# A minibinder against a universal stress protein

Our target was a universal stress protein from Ornithinimicrobium, or possibly one domain of it. The binding site took in a strand of the target, a neighboring helix and nearby loops.

Target sequence: MPRTPVVLLAHVPHRSAAAAFEAAVRQAAFRRARLVIINATKGESLDDPQFAPYDQLRDLVERAREAGVAAEAEQPVGPEIETMILNRARTLPVEIIVLGTRRRSTVGKLFLGSTAQRVLMEAECEVLLVKGRSKGKSSRPTSSIRAGTASRGTL

We began with this 69-residue minibinder: MSRKEEVVLEFSKGDYEFRVVAYEDPDGEVAFVVEKDLTKPGKEWQVVPAKAEYDDDELRINMPRVRLR

Structure prediction before any mutation:
Amino acid sequence: MPRTPVVLLAHVPHRSAAAAFEAAVRQAAFRRARLVIINATKGESLDDPQFAPYDQLRDLVERAREAGVAAEAEQPVGPEIETMILNRARTLPVEIIVLGTRRRSTVGKLFLGSTAQRVLMEAECEVLLVKGRSKGKSSRPTSSIRAGTASRGTL
Amino acid sequence: MSRKEEVVLEFSKGDYEFRVVAYEDPDGEVAFVVEKDLTKPGKEWQVVPAKAEYDDDELRINMPRVRLR
Repeated sequence: MPRTPVVLLAHVPHRSAAAAFEAAVRQAAFRRARLVIINATKGESLDDPQFAPYDQLRDLVERAREAGVAAEAEQPVGPEIETMILNRARTLPVEIIVLGTRRRSTVGKLFLGSTAQRVLMEAECEVLLVKGRSKGKSSRPTSSIRAGTASRGTL
Repeated sequence: MSRKEEVVLEFSKGDYEFRVVAYEDPDGEVAFVVEKDLTKPGKEWQVVPAKAEYDDDELRINMPRVRLR
């Protein structure tokens, strides 16, 4: 029996979070997948800056559903964030894991924290690394082998 | 060299250094290549048979070869 594909968004309440969420919704719509938002934190969730408040997660789920994407959110707590993300990607039919990344204050270059590095190297599916947009003017699409015209109005 | 290159991403794992590089020729064609190098004194970047696409501040990548089984 085929299972509905999943896009797994590893959400952190950070400056890149909005761009990562939008990319995850677009991926889910394109793949006809459901969106699972995971906000994994270490056991000190009240003091952990990676912890997303409940109403933030609820709002993300509502926004995805308003865009026509079935969505749900999870907030597991444990000692190893990367392991929780990777295990979820193995237990669900995840086609792509979406992570926000940070720039190293230089143009164009992505910077991976330890979470993103482990996920990238150990995931068994595609990984989408999304840089937070400081503005809508991205540099020229150096990669655009015709992929840079994603129409967001069409699905 | 006549070919422009731009490093999009760098990271390390184990004894290897990895990078994703955009290679653009004068005609504006761009290819994204994942490369690895030993972090010891080696200077030989080797292509990893991984798929990478970078567009609009998004890098989509699949690195199955990196598992080094």

Structures and effects alike were computed from predicted interfaces, not measured. Each round made one change to the binder's parent sequence, meaning the best design up to that point.

## 1. Isoleucine 61 to alanine

We first changed isoleucine 61 to alanine, and predicted binding was reduced. Ile61, on the binder's fifth strand, had packed against the target's Leu120 and Val127 and made a backbone hydrogen bond to Val127. The variant could not be placed reliably, but alanine probably left too little side chain to fill that hydrophobic spot.

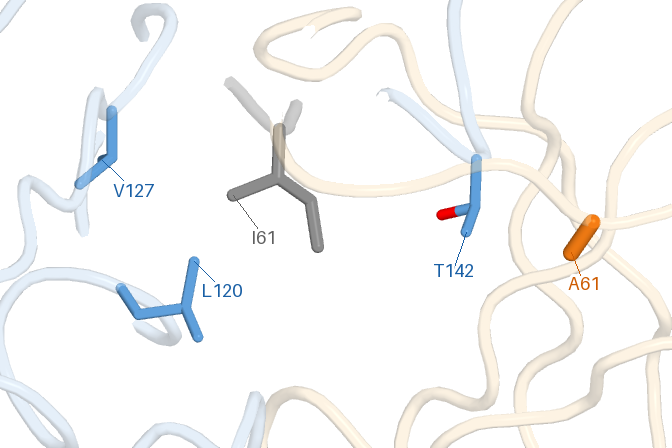
Isoleucine 61 to alanine near Leu120 and Val127, laid onto the parent's pose, with the old side chain gray, the new one orange and target residues blue. Each close-up shows one of several predicted models, with close polar atoms joined by dashes; only those that persist from model to model count as bonds in the text.

## 2. Glutamate 6 to leucine

Changing glutamate 6 to leucine was predicted to be damaging. Glu6, on the first strand, had no lasting contact with the target, and the variant's position was uncertain, so the contacts offered no explanation.

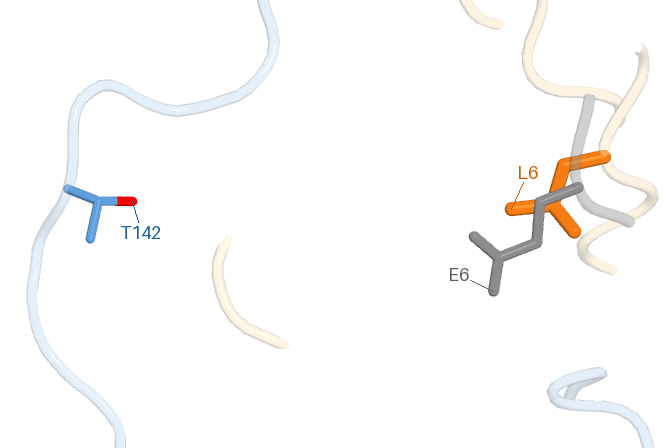
Glutamate 6 to leucine, with the target's Thr142.

## 3. Lysine 4 to leucine

Lysine 4 to leucine was expected to reduce affinity. This loop residue had no regular partner on the target, and no dependable pose emerged with leucine. The cause remained unclear.

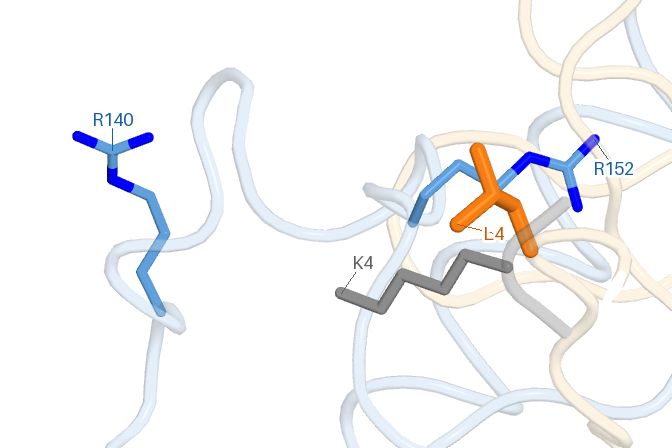
Lysine 4 to leucine, with the target's Arg140 and Arg152.

## 4. Leucine 9 to phenylalanine

With leucine 9 changed to phenylalanine, predicted binding was reduced. From the first strand, Leu9 had nestled against the target's Leu110 and Leu112. The variant's placement was unreliable, but a rigid ring may have fitted these leucines poorly despite being hydrophobic.

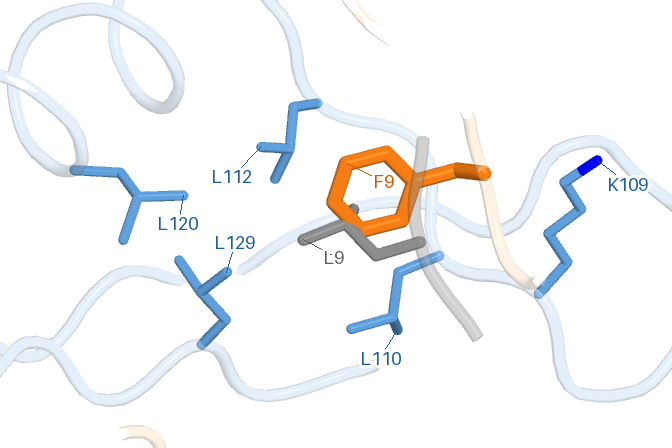
Leucine 9 to phenylalanine on the parent's pose, near the target's Leu110 and Leu112.

## 5. Leucine 59 to aspartate

Leucine 59 to aspartate was predicted to be severely damaging. Leu59, on the fifth strand, had lain against the target's Leu110 and Leu129, pairing its backbone with Leu129. No trustworthy pose remained, plausibly because burying a charge among leucines is costly.

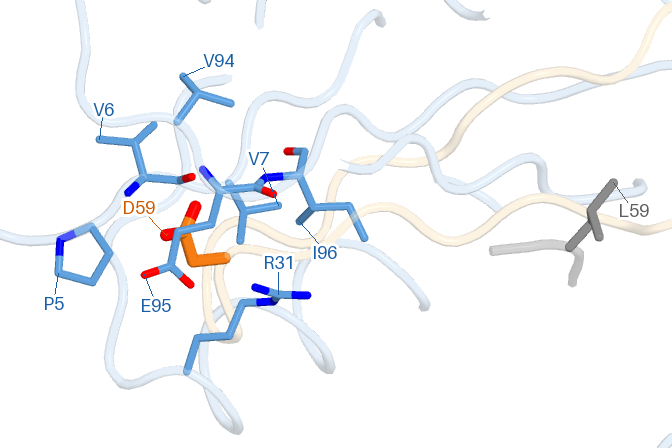
Leucine 59 to aspartate on the parent's pose, with target residues including Val7, Arg31 and Ile96.

## 6. Glutamate 29 to isoleucine

Changing glutamate 29 to isoleucine was expected to enhance affinity. Glu29, on the third strand, had made no consistent contact, whereas Ile29 met the target's Ile145 in a shifted pose. That hydrophobic pairing may have supplied the gain. This variant became the parent sequence.

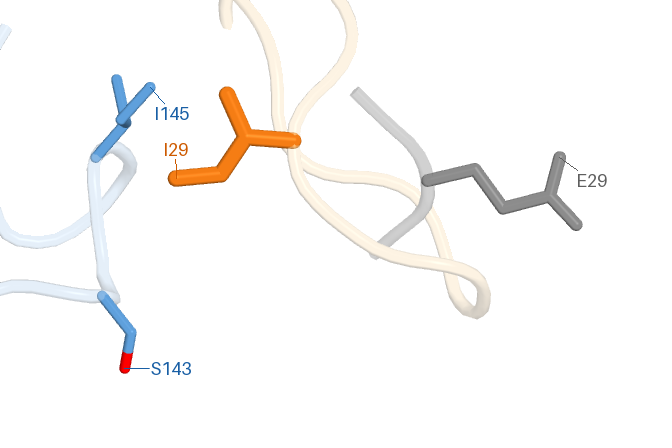
Glutamate 29 to isoleucine near the target's Ser143 and Ile145, with the old binder laid onto the new pose.

## 7. Leucine 59 to tyrosine

When leucine 59 became tyrosine, predicted binding was sharply reduced. The parent's leucine had packed with the target's Leu110 and Leu129, and the variant had no convincing placement. Taken with aspartate, this suggested a spot suited to a medium-sized, fully nonpolar side chain.

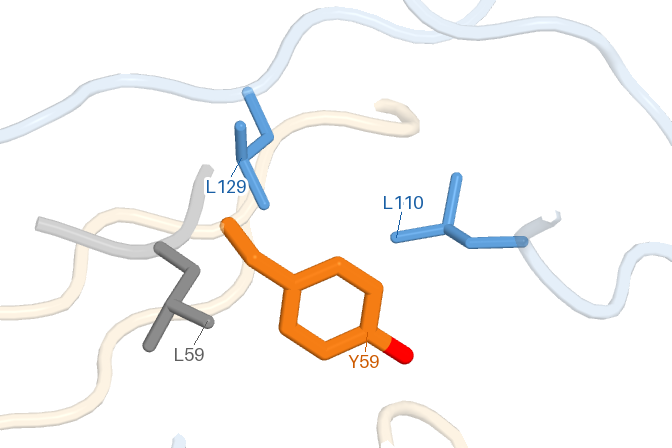
Leucine 59 to tyrosine, with the target's Leu110 and Leu129.

## 8. Isoleucine 29 to lysine

Isoleucine 29 to lysine was predicted to be damaging. Ile29 had rested on the target's Ile145, while the lysine variant's pose was uncertain. Both charged residues tried here fared worse than isoleucine, consistent with a preference for a nonpolar side chain.

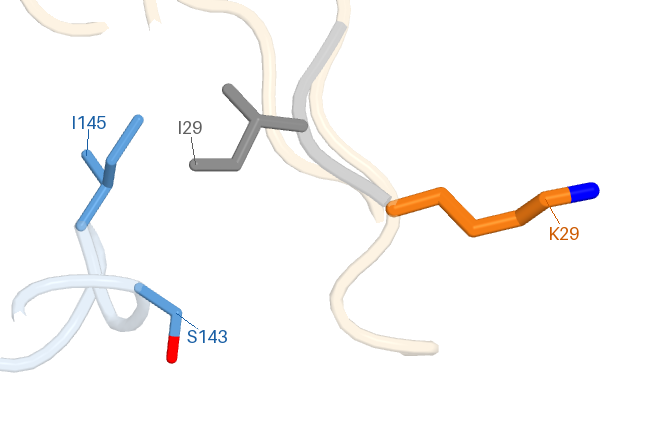
Isoleucine 29 to lysine on the parent's pose, near the target's Ser143 and Ile145.

## 9. Phenylalanine 18 to valine

Changing phenylalanine 18 to valine was expected to reduce affinity greatly. Phe18 had reached from the second strand to Met121 on the target's helix, and methionine packs well against aromatic rings. The variant could not be positioned with confidence. Valine may have been too short to reach, or to support the binder's own fold.

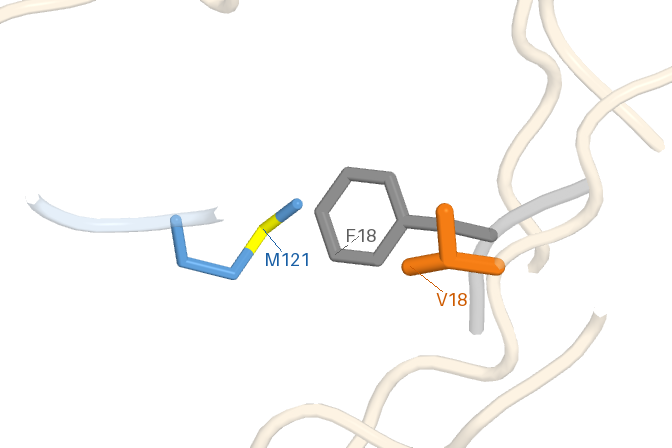
Phenylalanine 18 to valine, with the target's Met121.

## 10. Isoleucine 61 to valine

With isoleucine 61 changed to valine, predicted binding was reduced. Val61 still touched the target's Leu120 and kept the backbone bond to Val127, but no longer packed against Val127. The pose moved, and the binder's Ile29 left the target's Ile145. As with alanine, the position seemed to need isoleucine's full length.

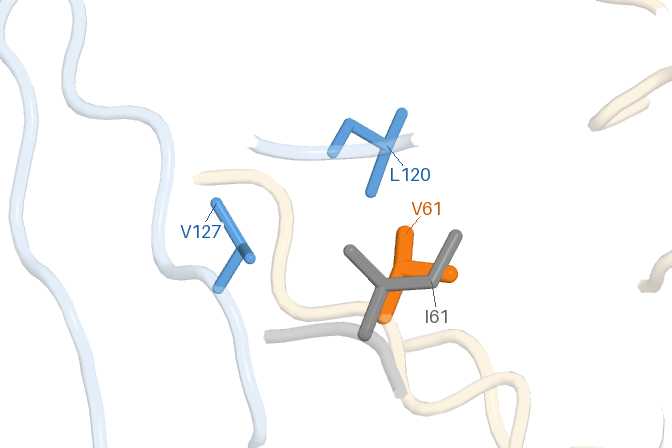
Isoleucine 61 to valine, with the target's Leu120 and Val127.

## 11. Lysine 4 to tryptophan

Lysine 4 to tryptophan was predicted to be tolerated, with no clear gain. Where lysine had no steady partner, tryptophan just grazed the target's Arg140, and in the shifted pose the binder's Tyr54 hydrogen-bonded to the target's Lys131. Hydrophobicity alone therefore seemed not to explain leucine's earlier result. We kept the parent sequence.

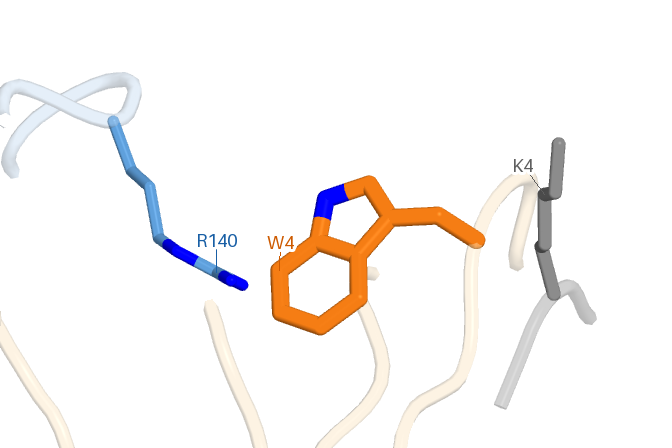
Lysine 4 to tryptophan near the target's Arg140, with the old binder laid onto the new pose.

## 12. Glutamate 58 to aspartate

Changing glutamate 58 to aspartate left predicted binding essentially unchanged. On the fifth strand, Glu58 had formed a salt bridge with the target's Arg26 and packed against Val130. The shorter aspartate lost the bridge but touched both Leu128 and Val130.

As the pose shifted, the binder's Asp55 gained a hydrogen bond to the target's Gln27, while binder residues Ile29 and Asp57 lost their contacts with Ile145 and Lys131, respectively. Gains and losses perhaps balanced, and the change was not retained.

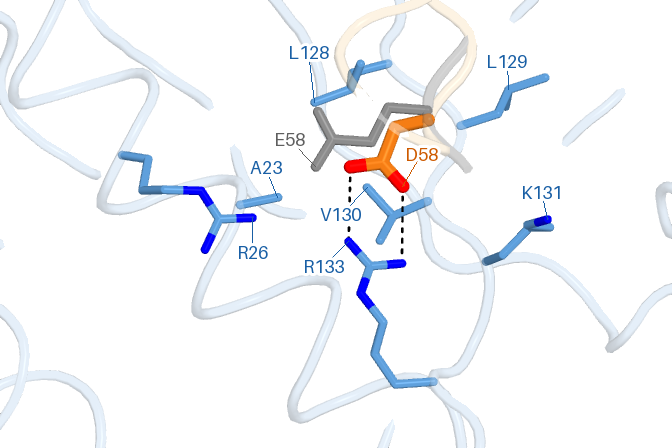
Glutamate 58 to aspartate, with target residues including Arg26, Leu128 and Val130.

## 13. Valine 8 to phenylalanine

Valine 8 to phenylalanine was predicted to be highly damaging. Val8, on the first strand, had made a backbone hydrogen bond to the target's Leu110. No reliable pose was found, though a bulky ring might have kept the two backbones apart.

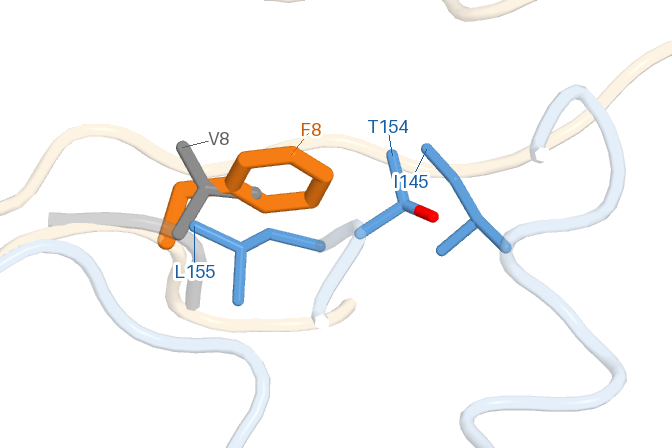
Valine 8 to phenylalanine on the parent's pose, near the target's Ile145, Thr154 and Leu155.

## 14. Lysine 13 to tyrosine

When lysine 13 became tyrosine, predicted binding was greatly improved. Lys13, on the first strand, had touched the target's Met121 and formed a salt bridge with Glu122. Tyr13 spread across Gln117, Arg118 and Met121 and hydrogen-bonded to Glu122. Its ring probably helped by covering more of the helix while its hydroxyl kept a polar link.

The pose shifted and the binder's Ile29 left the target's Ile145, so that contact appeared dispensable here. This became the parent sequence.

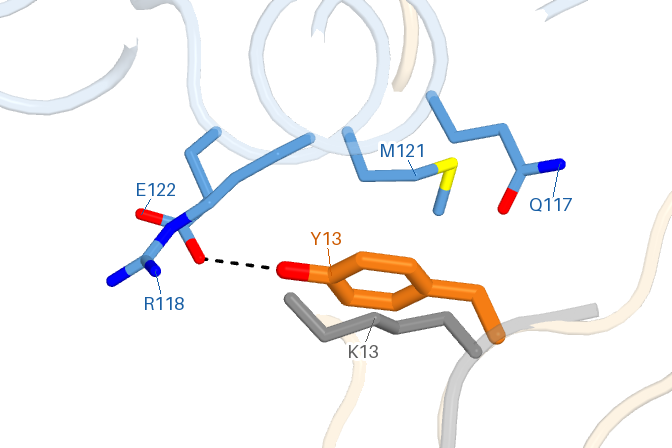
Lysine 13 to tyrosine, with the target's Gln117, Arg118, Met121 and Glu122.

## 15. Aspartate 25 to serine

Aspartate 25 to serine left predicted binding about the same. Neither residue at this second-strand position engaged the target consistently. The binder's Ile61 stopped packing against the target's Val127, without evident cost. The parent sequence stood.

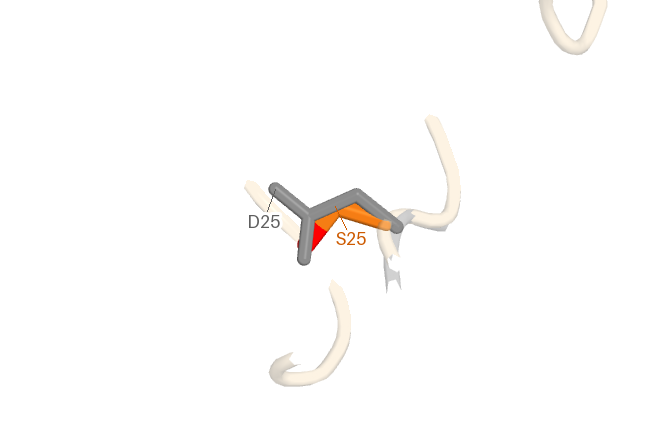
Aspartate 25 to serine, with no target residue close enough to draw.

## 16. Leucine 9 to lysine

Changing leucine 9 to lysine was expected to reduce affinity substantially. Leucine had packed with the target's Leu110 and Leu112, whereas lysine held no stable contact and the binder took a different pose. That greasy patch presumably disfavored charge, just as it had seemed to disfavor phenylalanine's shape.

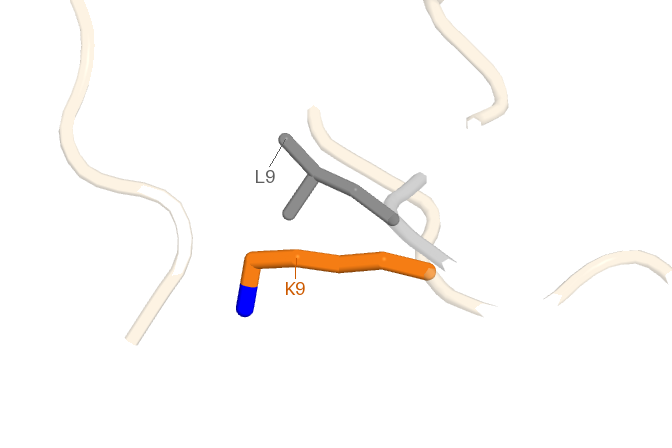
Leucine 9 to lysine, with the old binder laid onto the new pose and no target residue near enough to show.

## 17. Aspartate 56 to glycine

Aspartate 56 to glycine was predicted to be advantageous. Both residues made a backbone hydrogen bond from this loop to the target's Lys131. In the shifted pose, the binder's Val8 and Glu53 gained packing with the target's Leu110 and Ile145, respectively, and its Tyr54 hydrogen-bonded to Lys131. Glycine's backbone freedom may have let the loop settle more closely. We carried this change into the parent sequence.

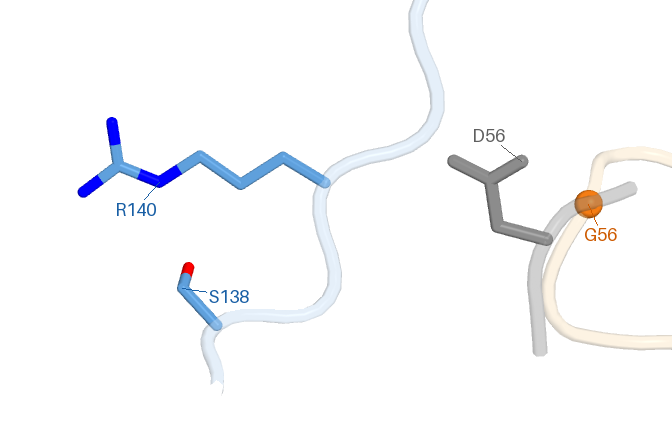
Aspartate 56 to glycine, with the target's Ser138 and Arg140.

## 18. Aspartate 27 to glutamate

With aspartate 27 changed to glutamate, predicted binding was effectively unchanged. Both acids formed a salt bridge from this loop to the target's Arg146, although glutamate no longer packed against it, and the binder's Leu59 lost contact with the target's Leu110. The shared charge probably mattered more than length. We kept aspartate.

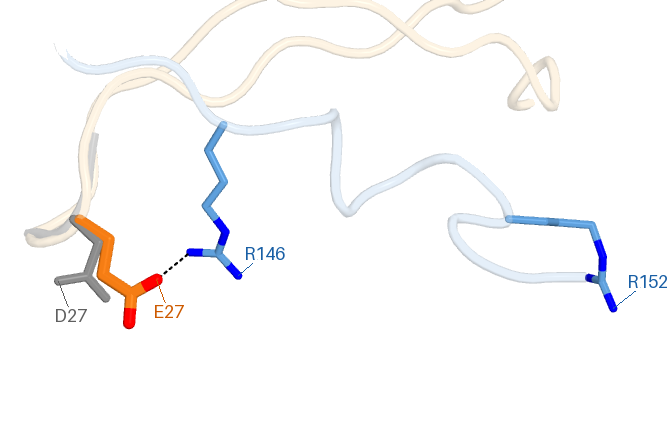
Aspartate 27 to glutamate, with the target's Arg146 and Arg152.

## What the predictions favored

The best design combined lysine 13 to tyrosine, glutamate 29 to isoleucine and aspartate 56 to glycine. Its predicted binding was greatly improved over the start, and its interface was modelled with confidence.

Final sequence: MSRKEEVVLEFSYGDYEFRVVAYEDPDGIVAFVVEKDLTKPGKEWQVVPAKAEYDGDELRINMPRVRLR

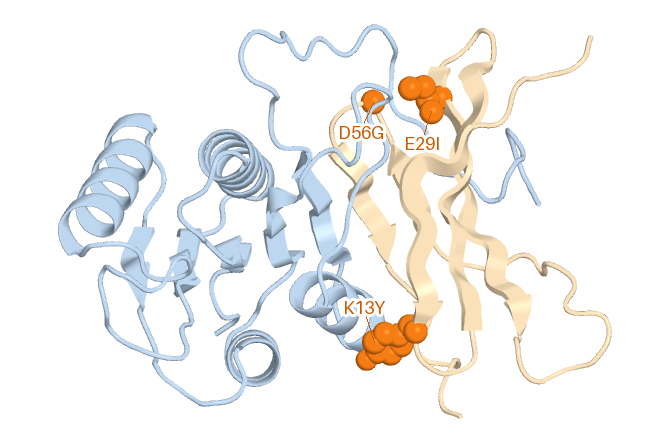
The final complex, with the target pale blue, the binder pale orange and the changed side chains as orange spheres.

The predictions favored a binder whose backbone paired with the target's Val127, Leu129 and Lys131 through positions 61, 59 and 57, and with Leu110 through position 8. Beside those bonds, they favored well-fitted aliphatic side chains: Leu9, Leu59 and Ile61 against the target's Leu110, Leu112, Leu120, Val127 and Leu129.

Around the target's Met121, they favored the binder's aromatic Phe18 and Tyr13, the latter also bonding to Glu122. Phe11 packed there too, but was never varied. At the edges, glycine was preferred at binder position 56, and either acid served at 27 or 58. Isoleucine was preferred at 29, although it had no steady contact in the final model.

The changes to avoid, by these predictions, were charges at binder positions 9, 29 and 59, aromatic rings at 8, 9 and 59, smaller side chains at 18 and 61, and, for reasons unexplained, leucine at 4 or 6.